User: The target is a DUF4359 domain-containing protein from Pseudomonadota, and the binder is an antibody Fv.

Target sequence: MKWIVLLLIIAGVAGYFTRPEEAVMREAANAVLSDPQSVSEGFESVATTLAGDRAYDNYYVAAKYNVTLDNQPVVTCWGAFTQVQCNRAADTRTGG

Starting binder: VH: QVQLQESGPGLVAPSQSLSITCTVSGFSLTSSYINWVRQPPGKGLEWLGMIAKSGKTYYNSALKSRLSISKDNSKSQVFLKMNSLHTDDTARYYCARLDPYTMDYWGQGTTLTVSS VL: DIVLTQSPASLSASVGETVTITCRASGNIYNFLAWYQQKQGKSPQLLVYSAKYLADGVPSRFSGSGSGTQYSLKINSLQPEDFGSYYCQHYYSRPITFGGGTKLEIK

Predicted complex (target, then binder):
């Protein structure tokens, strides 16, 4: 029983110190924005870099980095244990 | 059939103010971002500012104290105002739509000459 | 502010030749780069966005490439309608800035 508690403490400490920083997650989001897969994503990227909002949410052992334009999600990134994974939302301006 | 057309005074004296109107057709200002760009004679392009679909404005910091951008969605018009004109402000002034590319549609531009 | 340095400032070439124009940024712009063509007395027209994607209606003889601080525009098999000035532009941060331009003259 106390070995399980020790392992959880070690995992929590490791997660806390390996949580990606905002700058790392910002770079990952920028990489997604800079490589649009369509013409409409290209415009969305331009508008987002010039007029969008960015937020970094710290969940201690993980973090969320959210990029929005006009309160609609454009890129959402999650980071934990030095890893960052980003997803680009479908561009609703084109109906899809 | 997207069109943008600039109209302005042509000739203005130093220290006075400029007002240029961009009239758009073929799209709605409620769904588009409009940029203002100028080009001095024989020189390159300079970004002045942008008005978002929401009406929020963004300016080139070097010119921010002298610039004002506004729009009237119902009239399909965007306005550029600039105070305290200098001869260095002599240029062709463009409005350009930011959609779906960076600046994908430009007006023909209107020439402003600032001279005594 | 990000400064874009274009080279060459002017270029003469014959129809059918291939030319390359370069744009160097003073800092990483992460492929937030566009290329414009401006013919004498006309407004600029978008050619390339995000460093490498062609705008609608742009002939495939145009291509963009590069990353980081180094970008280029290549025109294969130059046509008479391609003469004019070419500008790079970044949209990584405010203010938006343009390169100084490259004047392309057809022999």
């Amino acid at each position: 029983m106390k070995w399980i508690v020790l392992l959880l403490i070690i995992a929590g400490v490791a997660g806390y110190f390996t949580r990606p920083e905002e700058a790392v997650m910002r770079e990952a989001a920028n990489a997604v924005l800079s490589d649009p897969q369509s013409v409409s994503e290209g415009f969305e990227s331009v508008a987002t870099t010039l007029a969008g909002d960015r937020a970094y949410d710290n969940y201690y052992v993980a973090a969320k980095y959210n990029v929005t334009l006009d309160n609609q999600p454009v890129v959402t990134c999650w980071g934990a244990f030095t890893q960052v994974q980003c997803n680009r939302a479908a561009d609703t301006r084109t109906g899809g | 059939q997207v069109q943008l057309q600039e109209s302005g005074p042509g000739l203005v004296a130093p220290s006075q103010s400029l007002s240029i109107t961009c009239t758009v057709s073929g799209f709605s200002l409620t769904s588009s971002y409009i940029n203002w760009v100028r080009q001095p004679p024989g020189k390159g392009l300079e970004w002045l500012g942008m008005i978002a679909k929401s009406g929020k404005t963004y300016y080139n910091s070097a010119l921010k104290s002298r610039l004002s951008i506004s729009k009237d969605n119902s009239k399909s018009q965007v306005f550029l105002k600039m105070n305290s004109l200098h001869t260095d402000d002599t240029a062709r002034y463009y409005c350009a739509r930011l959609d779906p590319y960076t600046m994908d549609y430009w007006g023909q531009g209107t020439t402003l000459t600032v001279s005594s | 502010d990000i400064v874009l340095t274009q080279s060459p400032a002017s270029l003469s070439a014959s129809v059918g030749e291939t030319v390359t124009i370069t744009c160097r940024a003073s800092g990483n712009i992460y492929n937030f780069l566009a290329w414009y063509q401006q013919k004498q007395g006309k407004s600029p027209q978008l050619l390339v966005y995000s460093a490498k994607y062609l705008a609608d209606g742009v002939p495939s003889r145009f291509s963009g490439s590069g990353s980081g601080t180094q970008y280029s525009l290549k025109i294969n098999s130059l046509q008479p309608e391609d003469f004019g000035s070419y500008y790079c532009q970044h949209y990584y941060s405010r203010p938006i800035t343009f390169g100084g331009g490259t004047k392309l003259e057809i022999k």

What is the site like?

Advisor: It is mostly helical, with some strand and loop residues, and mixes nonpolar and polar side chains. All structures and binding outcomes here come from computation, not measurement. Numbering runs sequentially along each chain. Each variant is compared with the working design, the best so far, which is initially the starting binder.

User: If we introduce P to G at VH position 100 and S to L at VL position 50, should we expect improvement?

Advisor: No, expect a decline. Glycine loosens the CDR-H3 backbone, while leucine replaces a small hydroxyl group in CDR-L2. Neither the starting binder nor this variant is placed reliably on the target, so contacts cannot explain the result.

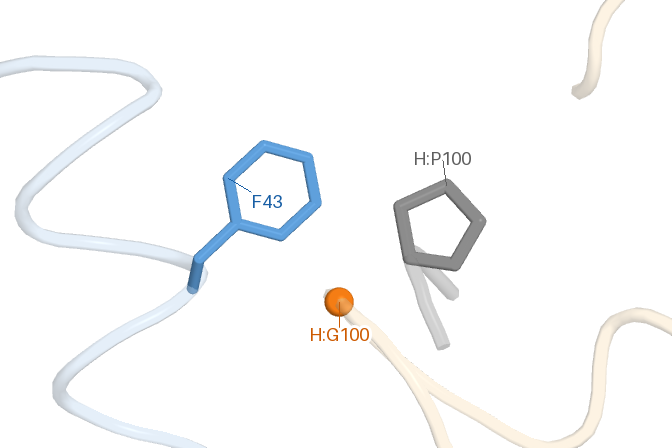
P to G at VH position 100 near target F43, with the old binder laid onto the new pose, the old side chain gray, the new residue orange and the target blue. Only one of the repeated predictions is pictured each time, with dashes for its possible hydrogen bonds; the text goes by what most predictions agree on, which may be fewer bonds.

User: Characterise the binding outcome of S to T at VH position 54.

Advisor: Predicted binding is about the same. Threonine keeps the hydroxyl and adds a methyl group in CDR-H2. The pose remains uncertain, and the working design keeps serine.

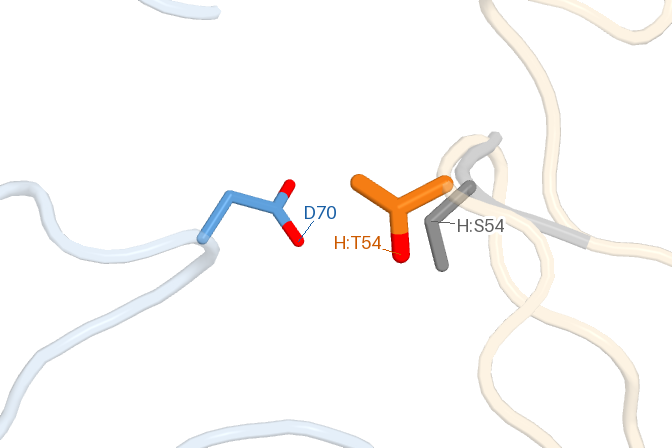
S to T at VH position 54, with target D70.

User: Is my colleague right that L to Y at VH position 98 with R to S at VL position 94 binds more poorly?

Advisor: Yes, according to the prediction. CDR-H3 gains an aromatic ring and CDR-L3 loses a positive charge. With two mutations and no dependable pose, the cause stays open.

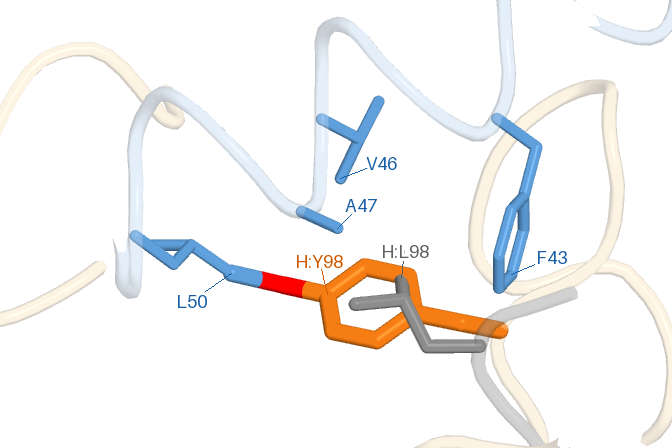
L to Y at VH position 98, with target F43, V46, A47 and L50.

User: Can you tell me whether T to I at VH position 102 damages the interface?

Advisor: Yes, binding is expected to suffer. This CDR-H3 side chain stays branched but trades its hydroxyl for more hydrocarbon. The modelled complex is too uncertain to show why that hurts.

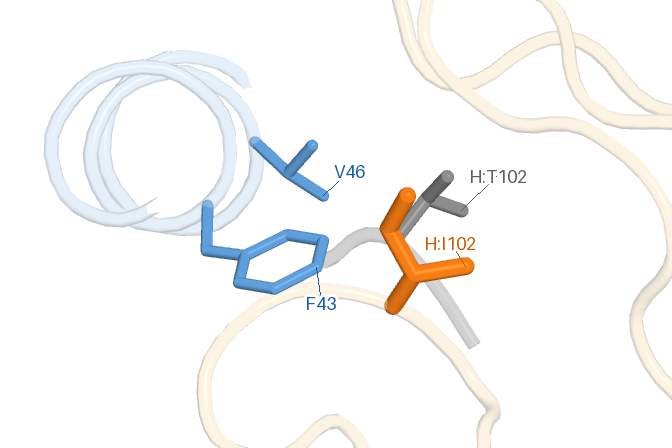
T to I at VH position 102, with target F43 and V46.

User: Is the binder improved by Y to I at VH position 58?

Advisor: It appears not; predicted binding worsens. This CDR-H2 position may prefer tyrosine's flat ring or its hydroxyl, though there are no trustworthy contacts to confirm it.

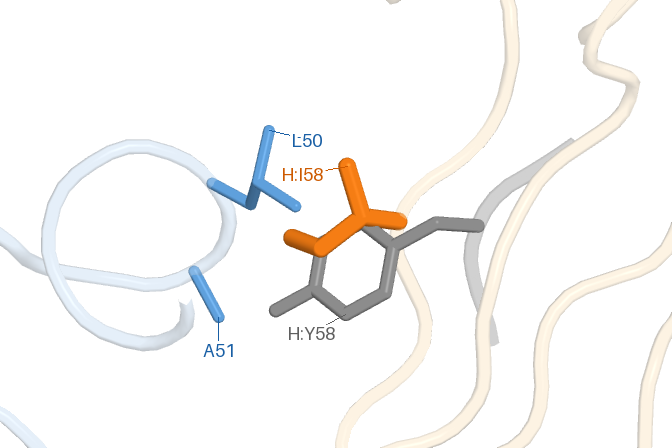
Y to I at VH position 58, with target L50 and A51.

User: Would you expect L to F at VH position 98 to help the binder engage?

Advisor: No, it is predicted to hinder engagement. The pose is still unresolved. Both variants with a ring here fare worse, and this one has no accompanying mutation, suggesting that aromatic bulk suits the position poorly.

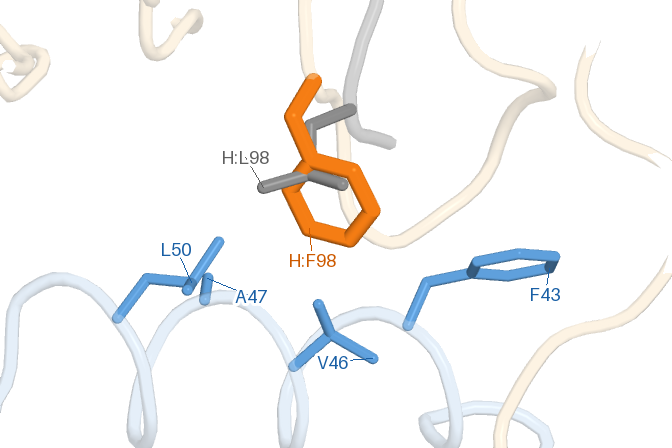
L to F at VH position 98, with target F43, V46, A47 and L50.

User: If we introduce Y to E at VH position 33 and Y to W at VL position 30, should the binder improve?

Advisor: No, a decline is expected. CDR-H1 exchanges a ring for a negative charge, and CDR-L1 gets a larger ring. Either could be responsible, and no settled pose distinguishes them.

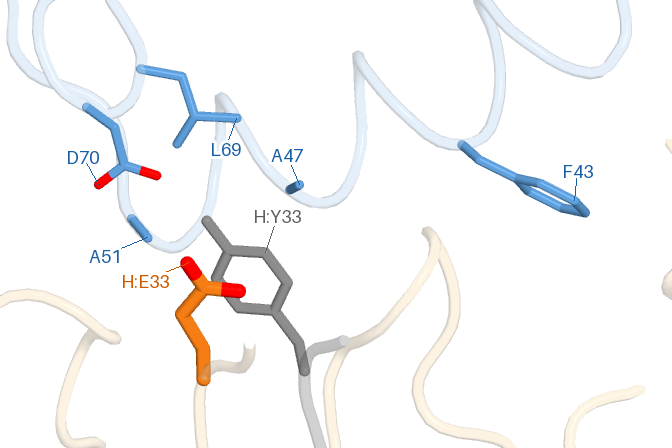
Y to E at VH position 33, with target F43, A47, A51, L69 and D70.

User: How would you characterise Y to R at VL position 92 with I to S at VL position 96?

Advisor: Computed binding is impaired. Both mutations make CDR-L3 more polar, possibly removing useful packing surface, but the binder's placement is too doubtful to check that.

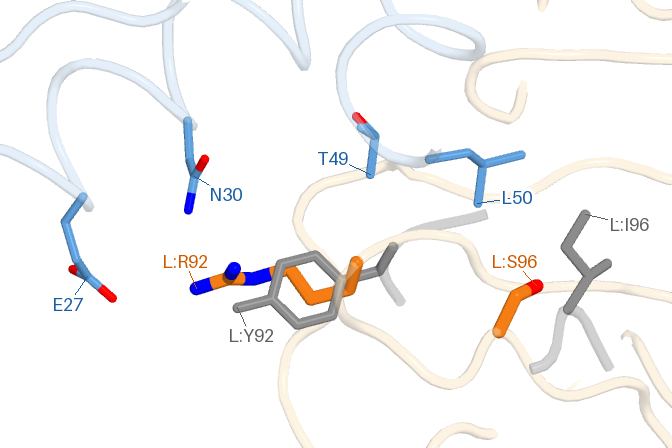
Y to R at VL position 92 and I to S at VL position 96, with target E27, N30, T49 and L50.

User: My colleague thinks Y to V at VH position 33 with Y to F at VL position 53 weakens binding. Do you agree?

Advisor: Yes, that is the prediction, again without reliable contacts. Both variants lacking VH Y33 do worse, hinting that its ring matters, although each carries a second mutation.

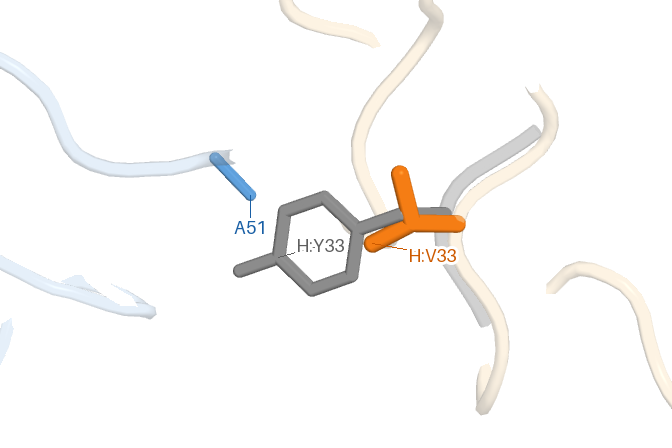
Y to V at VH position 33, with target A51 and the old binder laid onto the new pose.

User: Does N to S at VL position 31 damage the interface?

Advisor: No, predicted binding holds about level. Asparagine's contacts are unknown, and the serine makes no consistent contact with the target, which may explain the tolerance. The working design keeps asparagine.

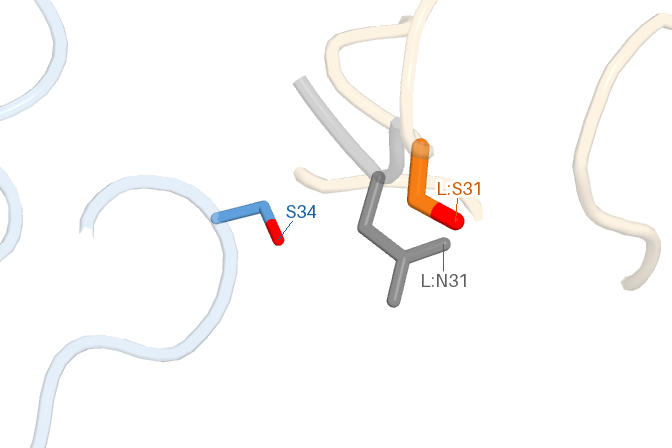
N to S at VL position 31, with target S34.

User: Is the binder improved by F to L at VL position 32?

Advisor: Apparently not; modelled binding worsens. Leucine is still hydrophobic, so the ring's size or shape may matter in CDR-L1. Neither pose is firm enough to say more.

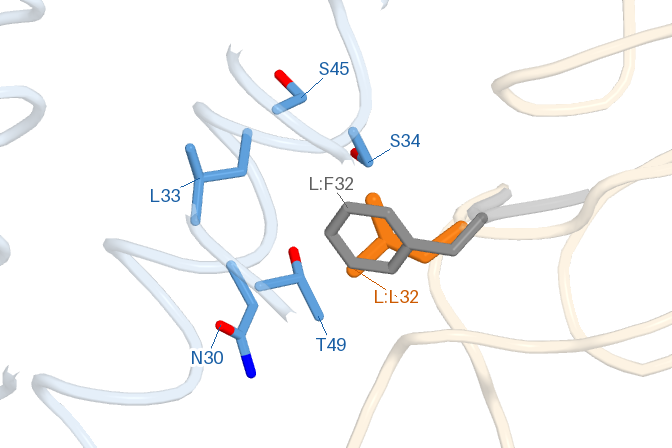
F to L at VL position 32, with target N30, L33, S34, S45 and T49.

User: Would you expect L to I at VH position 98 with S to G at VL position 93 to help engagement?

Advisor: Yes, it is predicted to help, and this variant replaces the starting binder as the working design. A defined pose now emerges: VH I98 rests against target F43 and V46, and VL G93 forms a backbone-to-backbone hydrogen bond with target T49.

Isoleucine branches closer to the backbone than leucine and may fit that hydrophobic patch better than the aromatic rings do. Glycine may let CDR-L3 bend into hydrogen-bonding position. The mutations arrive together, so neither gets sole credit.

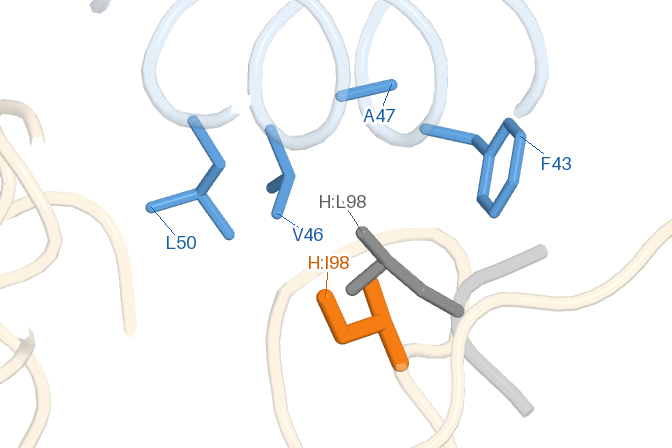
L to I at VH position 98, with target F43, V46, A47 and L50.

User: If we introduce Y to N at VH position 101 and G to S at VL position 93, should we expect improvement?

Advisor: No, expect a steep decline. In the working design, VH Y101 only grazes target V39 and V46, while VL G93 bonds to the backbone of target T49. The variant loses its defined pose altogether. That fits a role for the glycine, but removing the tyrosine could also contribute.

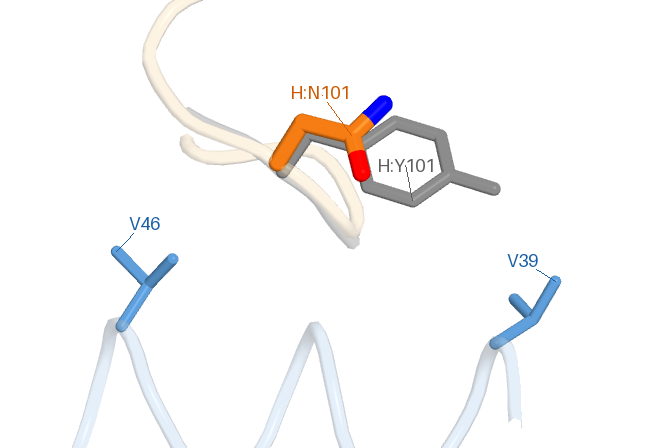
Y to N at VH position 101, with target V39 and V46.

User: Characterise the outcome of P to G at VH position 100 on its own.

Advisor: Predicted binding improves greatly, and the mutation joins the working design. Proline lies against target V39 and F43 and shares a backbone hydrogen bond with F43. Glycine gives up the packing but keeps the bond, and neighbouring VH Y101 now settles onto target V39. Removing proline's constraint plausibly lets the loop seat better.

The earlier variant with this mutation fares worse, but it also has VL L50 and lacks VH I98 and VL G93. A losing pair can therefore contain a mutation that helps in another setting.

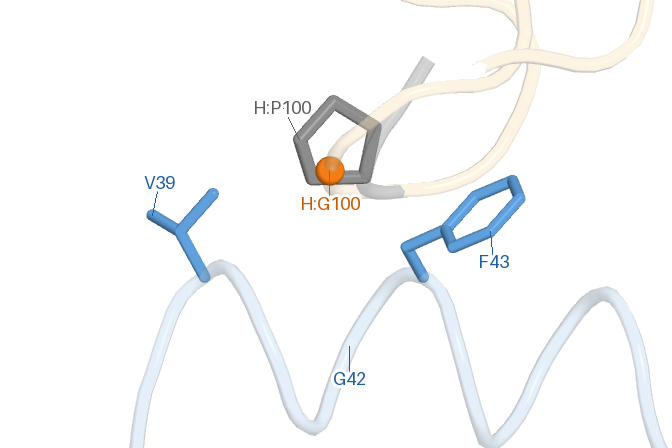
P to G at VH position 100, with target V39, G42 and F43.

User: Is it true, as my colleague thinks, that G to D at VH position 100 weakens binding?

Advisor: Yes, the predicted loss is large. Aspartate touches target V39, but the backbone bond to target F43 disappears, as does the hydrogen bond from VL S50 to the backbone of target S34. A carboxylate is costly to pull out of water beside nonpolar residues, and it may also shift the loop. Glycine stays.

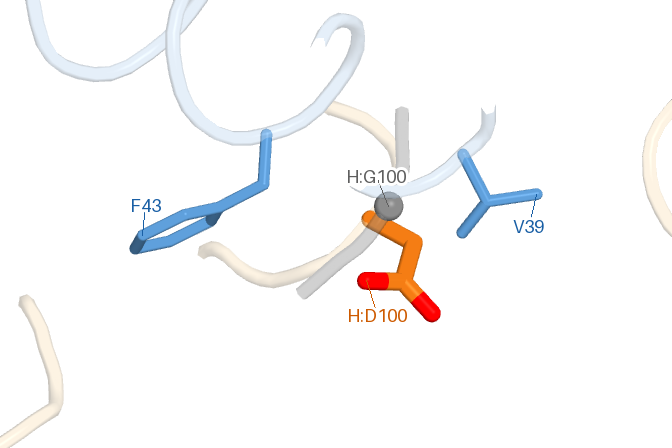
G to D at VH position 100, with target V39 and F43.

User: Could you tell me whether Y to V at VL position 53 damages the interface?

Advisor: Yes, computed binding suffers badly. Tyrosine hydrogen-bonds to target D35, whereas valine finds no lasting contact. VL F32 and Y92 also lose their packing against target N30, and VL S50 loses its bond to target S34. This wider disturbance may matter more than the tyrosine's own bond.

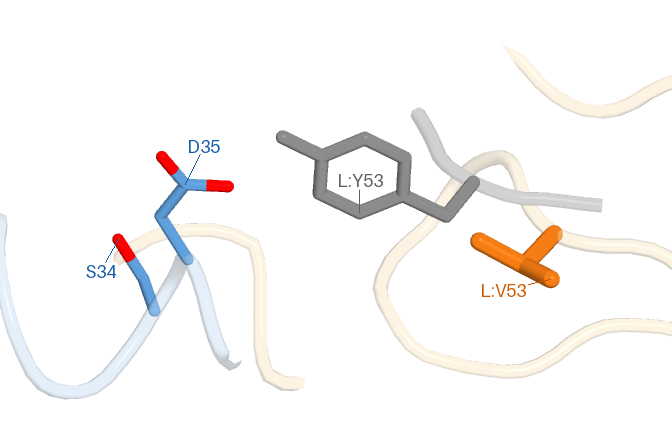
Y to V at VL position 53, with target S34 and D35.

User: Is the binder improved by Y to F at VL position 91?

Advisor: It appears not; predicted binding is far worse. Either residue sits against target V46 and bonds through its backbone to target T49, so the local contacts do not explain the drop.

Elsewhere, VL Y30 gains a hydrogen bond to target E27, and VL F32 moves from target N30 to S45. VH Y33 comes off target F43, and VL S50 loses its bond to target S34. The hydroxyl may help keep the binder's loops aligned.

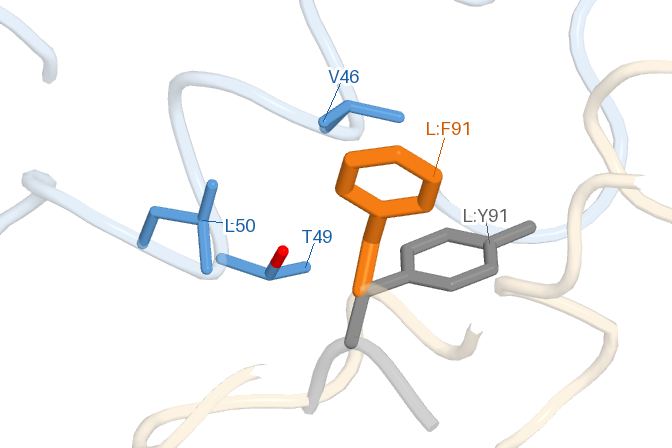
Y to F at VL position 91, with target V46, T49 and L50.

User: Would you expect D to G at VH position 99 with Y to L at VL position 53 to help engagement?

Advisor: Yes, the prediction improves, and both mutations are kept. VH D99 only brushes target F43 and R93, and glycine similarly skims target V39 and F43, but VH K53 now packs against F43. VL L53 gives up the bond to target D35 and makes no stable contact, so that bond is dispensable here.

Removing a charge beside the hydrophobic patch may outweigh the loss, or leucine may disturb CDR-L2 less than valine does. No variant separates these possibilities.

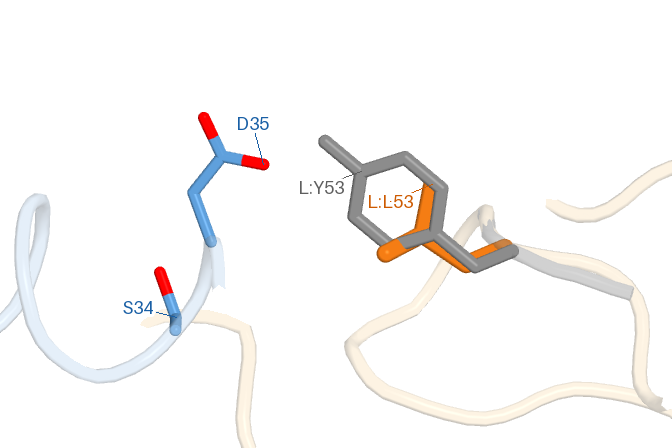
Y to L at VL position 53, with target S34 and D35.

User: Which design is best overall?

Advisor: The current working design, carrying VH I98, G99 and G100 with VL L53 and G93. It is predicted to bind far better than the start, with moderate confidence in the interface.

Final binder: VH: QVQLQESGPGLVAPSQSLSITCTVSGFSLTSSYINWVRQPPGKGLEWLGMIAKSGKTYYNSALKSRLSISKDNSKSQVFLKMNSLHTDDTARYYCARIGGYTMDYWGQGTTLTVSS VL: DIVLTQSPASLSASVGETVTITCRASGNIYNFLAWYQQKQGKSPQLLVYSAKLLADGVPSRFSGSGSGTQYSLKINSLQPEDFGSYYCQHYYGRPITFGGGTKLEIK

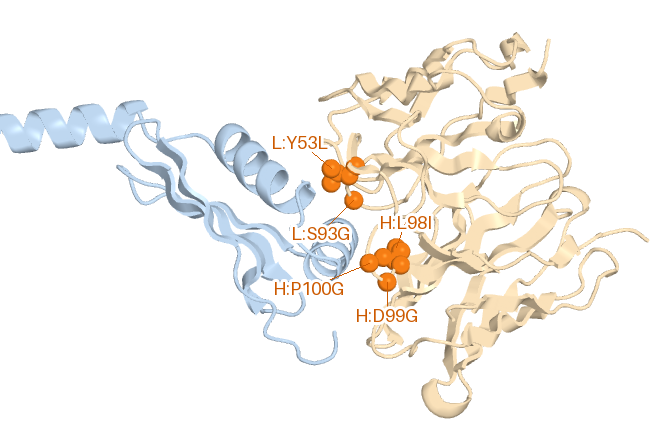
The whole final complex, with the target pale blue, the binder pale orange and side chains that differ from the start as orange spheres.

User: What does this target want from a binder?

Advisor: The predictions favor nonpolar cover for the helical face running from target V39 to A51. An aliphatic VH I98 meets target F43 and V46. Around it, VH Y33 covers target F43 and A47, VH Y101 covers target V39 and G42, and VH Y58 meets target A51. VH K53 adds packing on target F43, while VH M50 and VL I96 contact target L50.

They also favor close backbone approach, with VH G100 bonding to target F43, and VL G93 and Y91 to target T49. Among the new glycines, only VH G100 has its benefit shown in isolation.

Alongside, they favor an aromatic VL F32 against target N30, L33, S34 and T49, supported by VL Y30 and Y92 around target N30. VL S50 and R94 supply hydrogen bonds to the target backbone at S34 and L50, respectively.

The predictions argue against aromatic bulk at VH 98, proline or especially aspartate at VH 100, isoleucine at VH 58 or 102, leucine at VL 32, valine at VL 53, and removing the hydroxyl from VL Y91.